A binder to this site on the TubC N-terminal docking domain-containing protein of a Gemmatimonadales bacterium faces a mixed surface. Arginines and aspartates on helices lie beside leucines, alanines and exposed backbone, so the nonpolar patches must be covered without burying charges unpaired. The binder here is a 126-residue nanobody (VHH). All structures and binding outcomes are computed, and none has been tested by experiment.

Target sequence: MTASRAFALSDADIRLLTRCAQGHTFRPADAEEDGFERLVDRLRGLRDRGLLRLDEGRFMKAKDGRHLMAGPCDLTDAGRHALDRDRRLGPRA

Starting nanobody: EVQLQASGGGLVQAGGSLRLSCAASGRTPNLVAMAWFRQAPGKEREFVTAIHLEFDFPSYTDSVKGRFTISRDNAKNTVYLEMNSLKPEDTAVYYCATVTTMTDSSYKSPSAYKYWGQGTQVTVSS

Predicted starting complex, target first:
């Protein structure tokens, strides 16, 4: 670890932040093994950490409450910094 | 349930320096950001600086860039504002603020922050 250690971003975090930076709107086809509701929860976790903003009023839900669409999202300045810092640190183990 | 104590204000001549402190206590397991706002008499509270605590990422309003530095100590939950080259226009009550979960509000907006200190007066004389 370096003396100026960055807080780790998981590979899943990096993928979501990258797609948010590209203006991506998430749909169930974007879900990985864990399903779309898990993806939505990960977005909320990144928002809670101050790395992105969500407009949940624009999310689309089915009658049963499951999500049909999540987005768009915007990176915060901290989120963009975190993503840029990760690229400088190189591949993660 | 977070309580903030801002301190370090005072009277200083233009060109002088001050160091403000903001200590958080109470239930502080996951503070996301700490910020300084200021309010001059008859004016709206305005953003001065913030630091994202997870990534130690600072932001500054343009008028203080190069003169003010936000930092944190090795222990979590205390931030400092080093103010150099002070100008009479920096005269204000300085408030620190923090939050445990960011909303979709801008971190430069007062509405992003749930917990506020009482403020500390900074007066810069000509």

Numbering is sequential along each chain and follows no antibody scheme. Target residues are marked as such, and all others are the binder's. Initially, V32 in CDR1 rests against target R49, which also forms a salt bridge with E54 and a hydrogen bond, through its backbone, with H52. F55 and F57 in CDR2 supply aromatic packing, while CDR3 reaches target D48, G50, L54 and D77. Each step alters the running best, and its changes are kept only if predicted binding improves.

Step 1. Consider T101R+S105G, where T101 lies against target D48 and S105 has no stable contact. The pair is predicted to improve binding and is carried forward. R101 still packs against target D48, and G105 grazes target R53 and T76. Y107 gains a hydrogen bond to the backbone of target G50 and contact with target A78, while H52 leaves target G50 and D104 loses its bond to the backbone of target L54. Charge complementarity or a more flexible CDR3 could be responsible.

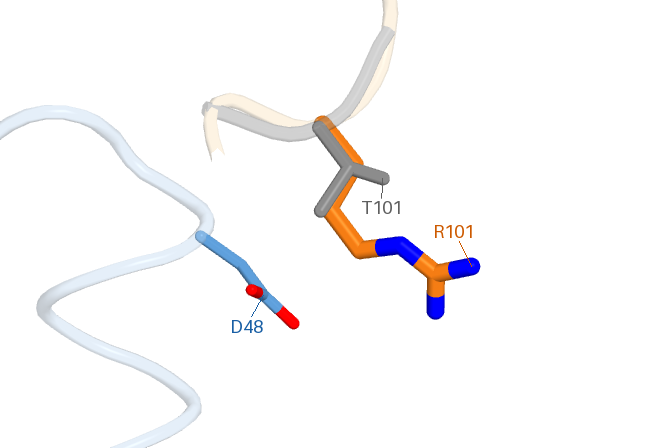
T101R beside target D48, with the old side chain in gray, the new one in orange and the target in blue. In every panel, a dashed line is a polar contact in that particular model; a bond that most other predictions lack is treated as absent in the text.

Step 2. F55D+D56S+F57G removes the F55 ring from target F7, L9, L51 and A82, and the F57 ring from target D77, A78 and H81. D56 has no steady partner. The modelled interaction loses much of its strength against the running best. No reliable pose emerges, plausibly because aspartate and glycine cannot replace the aromatic surface.

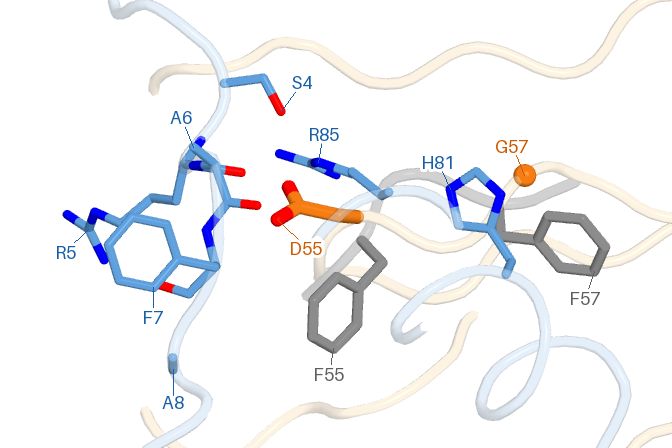
F55D+F57G overlaid on the earlier pose, with target S4 to A8, H81 and R85.

Step 3. M102 pairs its backbone with that of target D48 and covers target G50, while G105 skims target R53 and T76. After M102L+G105D, the binder shows a large loss in predicted affinity and cannot be placed with confidence. Branched leucine may fit poorly, or aspartate may restrict the loop.

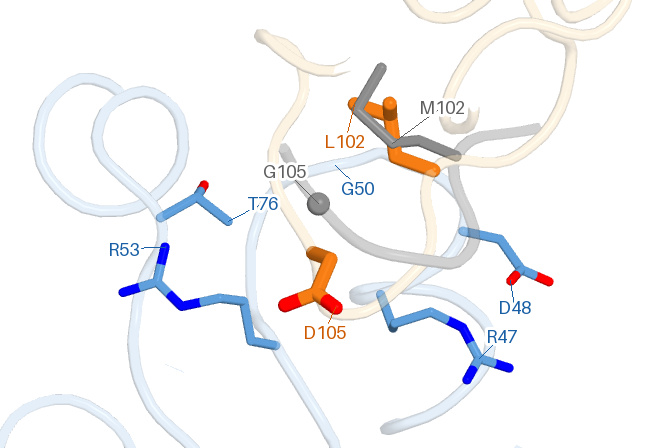
M102L+G105D with target R47, D48, G50, R53 and T76.

Step 4. Consider F57W+D104N, which enlarges the ring on target D77, A78 and H81 and neutralizes a residue brushing target R53. It is expected to worsen binding. Both positions keep their partners and E54 adds a salt bridge to target R5, but the F55 backbone loses its hydrogen bond to target R85. The bulkier indole may displace CDR2.

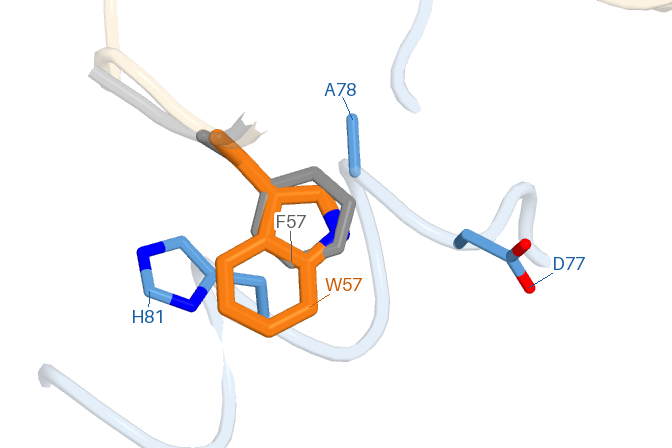
F57W with target D77, A78 and H81.

Step 5. F55L+D56H+D104W alters the ring on the patch around target L51, its uninvolved neighbor, and the light contact with target R53. The computed interaction is far weaker than that of the running best, with no dependable pose. Leucine may underfill the patch, although the other changes could also contribute.

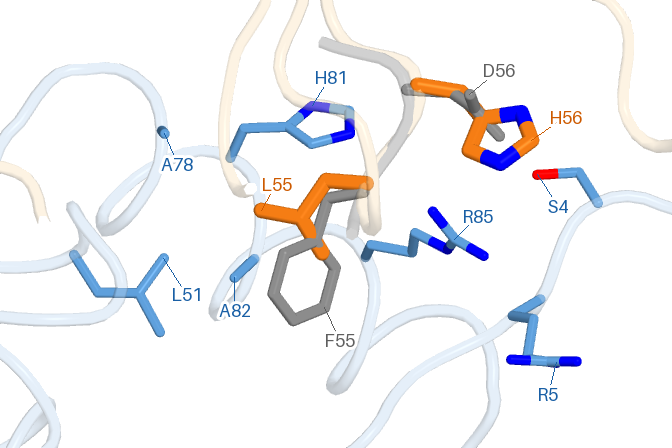
F55L+D56H overlaid on the earlier pose, with target S4, R5, L51, A78, H81, A82 and R85.

Step 6. V32 and E54 both engage target R49, and R101 sits against target D48. After V32E+E54D+R101K, predicted affinity falls sharply and the binding geometry is unresolved. The shorter acid at 54 may not reach its partner, and glutamate at 32 puts charge into a packing position.

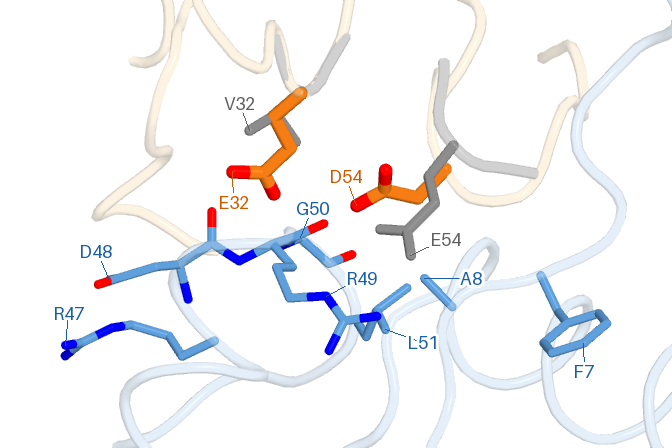
V32E+E54D overlaid on the earlier pose, with target F7, A8 and R47 to L51.

Step 7. Consider E54K+D104N, which reverses the charge paired with target R49 and removes the acid near target R53. It greatly worsens modelled binding and leaves no credible pose. D104N is compatible with a defined complex in step 4, so repulsion between K54 and target R49 is the likelier cause.

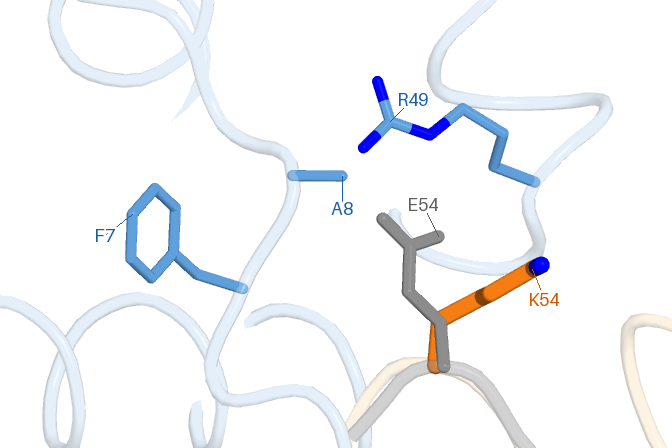
E54K overlaid on the earlier pose, with target F7, A8 and R49.

Step 8. E54Y+F57S replaces the acid bridging to target R49 and the ring covering target D77, A78 and H81. The interaction is predicted to lose considerable strength. New contacts cannot be assigned reliably, but tyrosine cannot form the ion pair and serine offers little packing surface, and either could account for the loss.

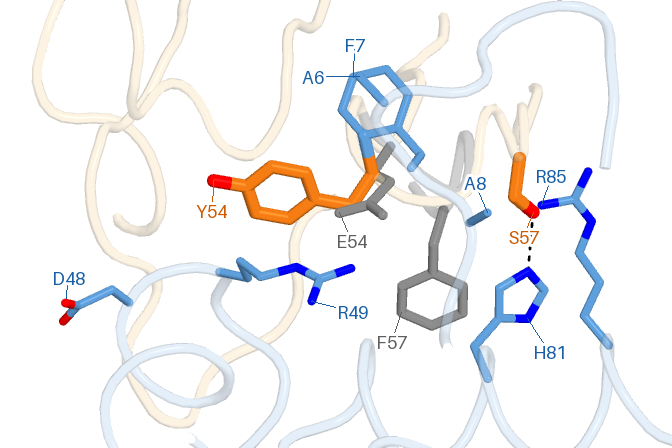
E54Y+F57S with target A6 to A8, D48, R49, H81 and R85.

Step 9. R101 contacts target D48, and Y107 lies over target G50 and A78, bonded to the glycine backbone. After R101F+Y107W, the binder shows a loss in computed affinity. F101 only grazes target D48, and W107 settles on target T76 and A78 without the hydrogen bond. A new bond from the T103 backbone to target R47 and a salt bridge from K108 to target D77 apparently do not compensate.

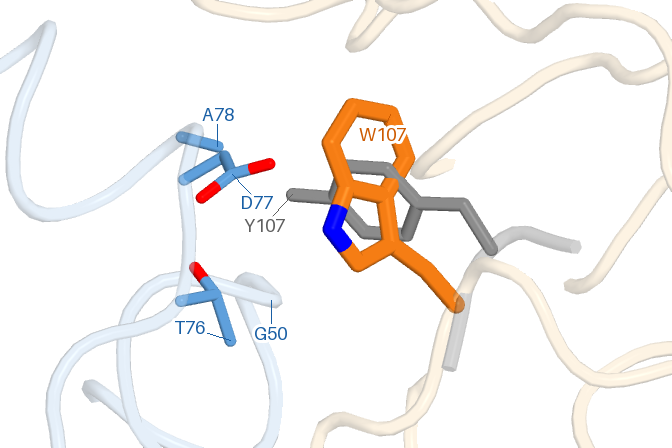
Y107W with target G50, T76, D77 and A78.

Step 10. Consider V32E+T103Q, where V32 leans on target R49 and T103 lightly meets target R47 and D48. Predicted binding becomes much worse, and no pose is trustworthy. V32E is shared with step 6, suggesting that an acid is unsuitable here despite the nearby arginine, though neither step isolates it.

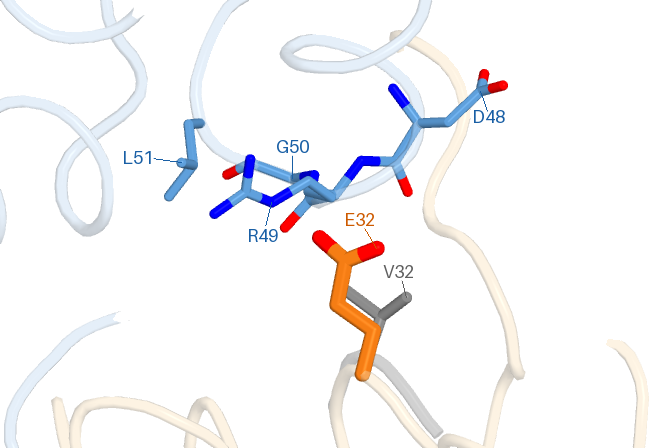
V32E overlaid on the earlier pose, with target D48 to L51.

Step 11. F55Y+D104V adds a hydroxyl to the ring on target F7, L9, L51 and A82, and replaces the acid skimming target R53. The modelled interaction loses strength against the running best. Y55 retains only target L51 and A82, losing the backbone bond to target R85 as well, and V104 makes no lasting contact. The hydroxyl may be hard to accommodate on this nonpolar patch.

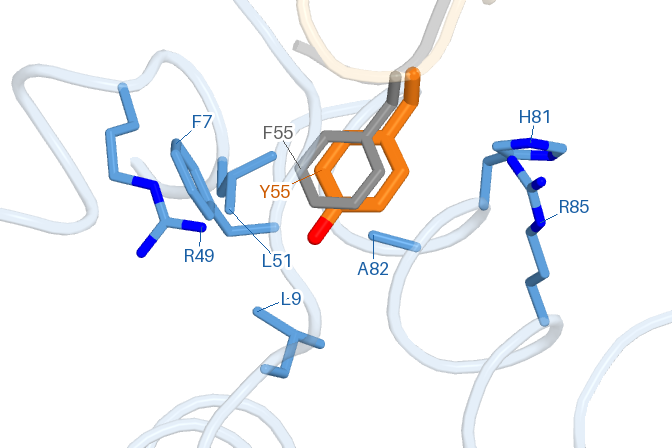
F55Y with target F7, L9, R49, L51, H81, A82 and R85.

Step 12. V32 packs against target R49, and D104 just reaches target R53. After V32S+D104N, expected affinity drops. S32 merely brushes target D48, N104 grazes target R47, R53 and L54, and Y107 loses its bond to target G50 and its contact with target A78. Valine may help seat the loops, but D104N also appears in other weakened variants and cannot be excluded.

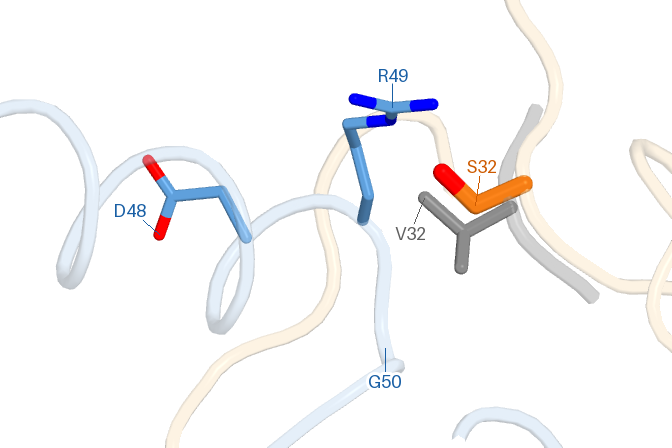
V32S with target D48, R49 and G50.

Step 13. Consider P58K+T103R, where P58 has no stable contact and T103 lies at the edge of target R47 and D48. The pair improves predicted binding and joins the running best. R103 forms a salt bridge with target D48 and packs along target R47, and the F55 backbone gains a hydrogen bond to target H81. The ion pair plausibly outweighs repulsion between the arginines. K58 stays off the target but could act by reshaping CDR2.

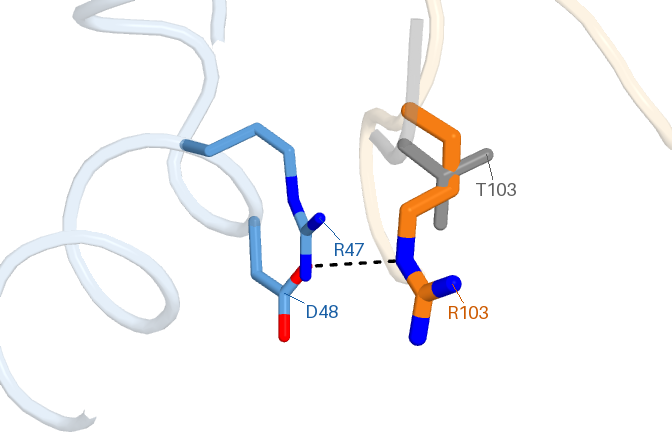
T103R with target R47 and D48.

Step 14. T100S+Y107F trims a residue grazing target D48 and deletes the hydroxyl bonded to the backbone of target G50. The computed interaction keeps about the strength of the running best, and the changes are not retained. S100 has no steady contact, while F107 still covers target G50 and A78 without the hydrogen bond or contact with target T76. The ring seems to matter more than its hydroxyl.

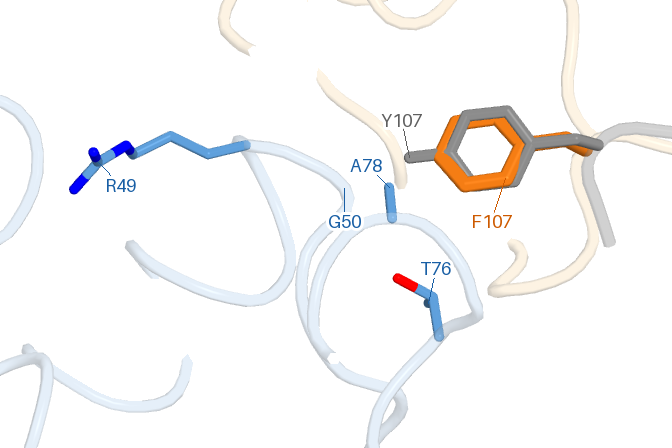
Y107F with target R49, G50, T76 and A78.

Step 15. M34 and D56 make no persistent contact, and F57 rests on target D77, A78 and H81. After M34V+D56L+F57Y, the binder shows a gain in predicted affinity and becomes the running best. Y57 preserves the packing and adds a hydrogen bond to target D77, L56 brushes target H81, and V34 remains outside the interface. Pairing a hydroxyl with the aspartate is a reasonable explanation, although the changes are not separated.

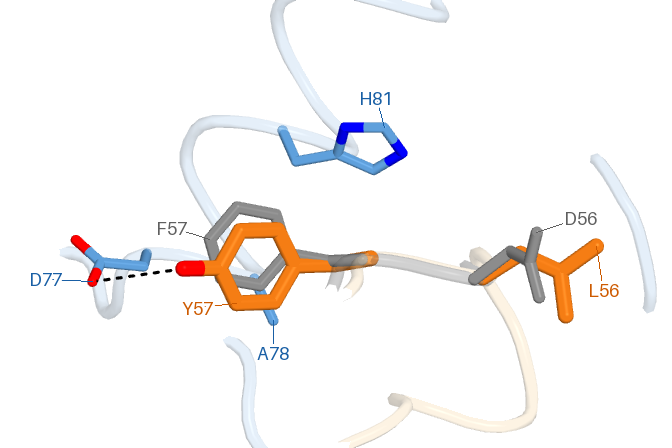
F57Y+D56L with target D77, A78 and H81.

Step 16. Consider L31I+F55L+Y57T. L31 has no regular partner, F55 covers target L9, L51 and A82, and Y57 engages target D77, A78 and H81. The combination is expected to worsen binding severely, and its pose is uncertain. As in step 2, loss of both CDR2 rings is the probable reason.

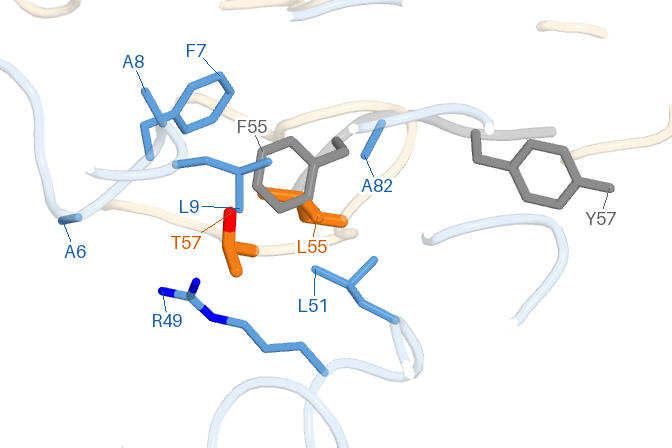
F55L+Y57T with target A6 to L9, R49, L51 and A82.

Step 17. V32L+L53D enlarges the residue against target R49 and puts a charge at a position with no steady contact. The modelled interaction weakens greatly, with no convincing pose. Leucine may crowd the arginine or aspartate may disturb CDR2, but there are no reliable contacts to distinguish the two.

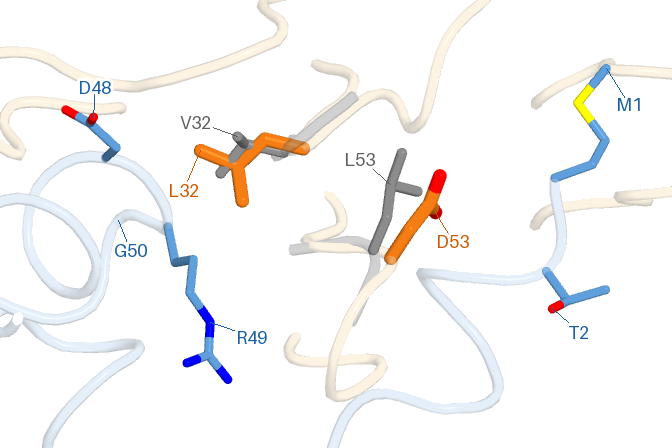
V32L+L53D with target M1, T2, D48, R49 and G50.

Step 18. R103 bridges to target D48 alongside target R47, and the G105 backbone now bonds to target R53. After R103Q+G105N, the binder shows a large loss in computed affinity. Q103 keeps only the packing against target R47, N105 touches target R53 without the hydrogen bond, and Y57 loses its bond to target D77, although F55 picks up target F7. The missing polar interactions probably dominate.

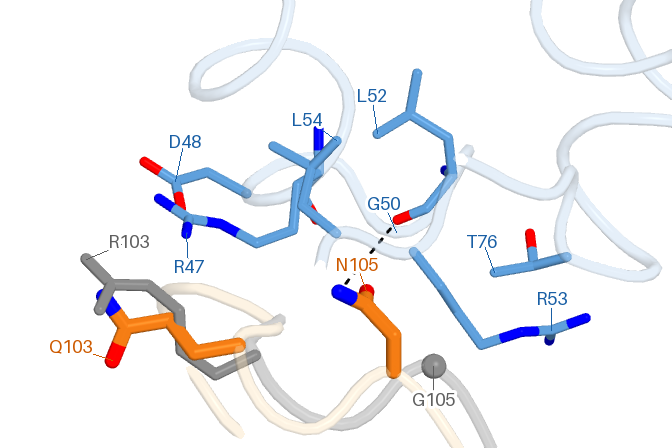
R103Q+G105N with target R47, D48, G50, L52 to L54 and T76.

Step 19. Consider F55Y+R103E+Y107N, which alters the ring on target L9, L51 and A82, the charge paired with target D48, and the ring over target G50, T76 and A78. Predicted binding is far worse, and no complex is well defined. E103 may repel target D48, and both ring changes may impair packing.

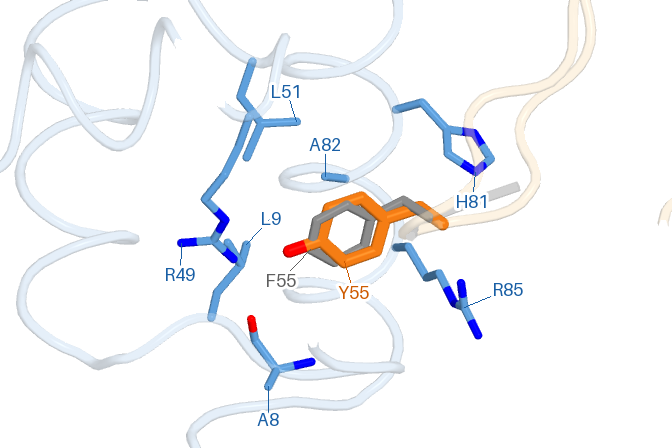
F55Y overlaid on the earlier pose, with target A8, L9, R49, L51, H81, A82 and R85.

The overall best design is that of step 15, carrying M34V+D56L+F57Y+P58K+T101R+T103R+S105G. It is predicted to bind far better than the starting nanobody, with moderate confidence in the modelled interface.

Final nanobody: EVQLQASGGGLVQAGGSLRLSCAASGRTPNLVAVAWFRQAPGKEREFVTAIHLEFLYKSYTDSVKGRFTISRDNAKNTVYLEMNSLKPEDTAVYYCATVTRMRDGSYKSPSAYKYWGQGTQVTVSS

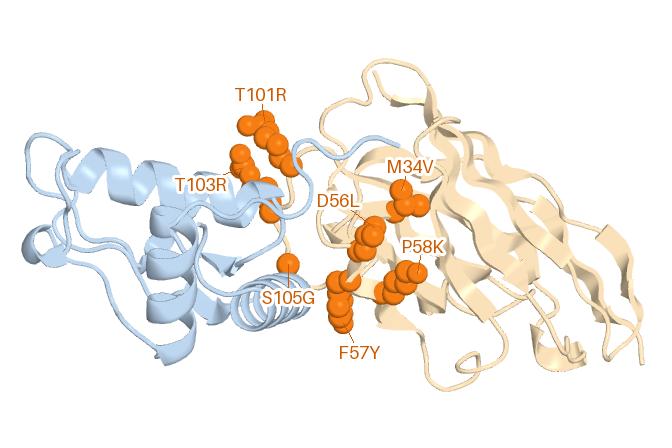
The final complex, with the target in pale blue, the binder in pale orange and side chains that differ from the start as orange spheres.

The predictions favor a binder that surrounds target R47 to G50 with complementary charge and backbone hydrogen bonds. Target R49 is met by glutamate at 54, compact valine at 32 and H52 at its backbone. Target D48 is met by arginines at 101 and 103, the latter forming the salt bridge, and by the backbone of M102. Glycine at 105 lets the CDR3 backbone approach target R53.

Aromatic rings carry the rest of the interface. The favored choices are phenylalanine at 55 on target L9, L51 and A82, tyrosine at 57 where its hydroxyl can reach target D77, and tyrosine or phenylalanine at 107 over target G50 and A78.

The predictions disfavor replacing these rings with smaller side chains, adding a hydroxyl at 55, or using tryptophan at 57 or 107. They also argue against polar or larger residues at 32, replacing G105 with aspartate or asparagine, and disturbing the ion pairs at 54 and 103. Because every step combines changes, these preferences are inferences, best supported where several variants agree.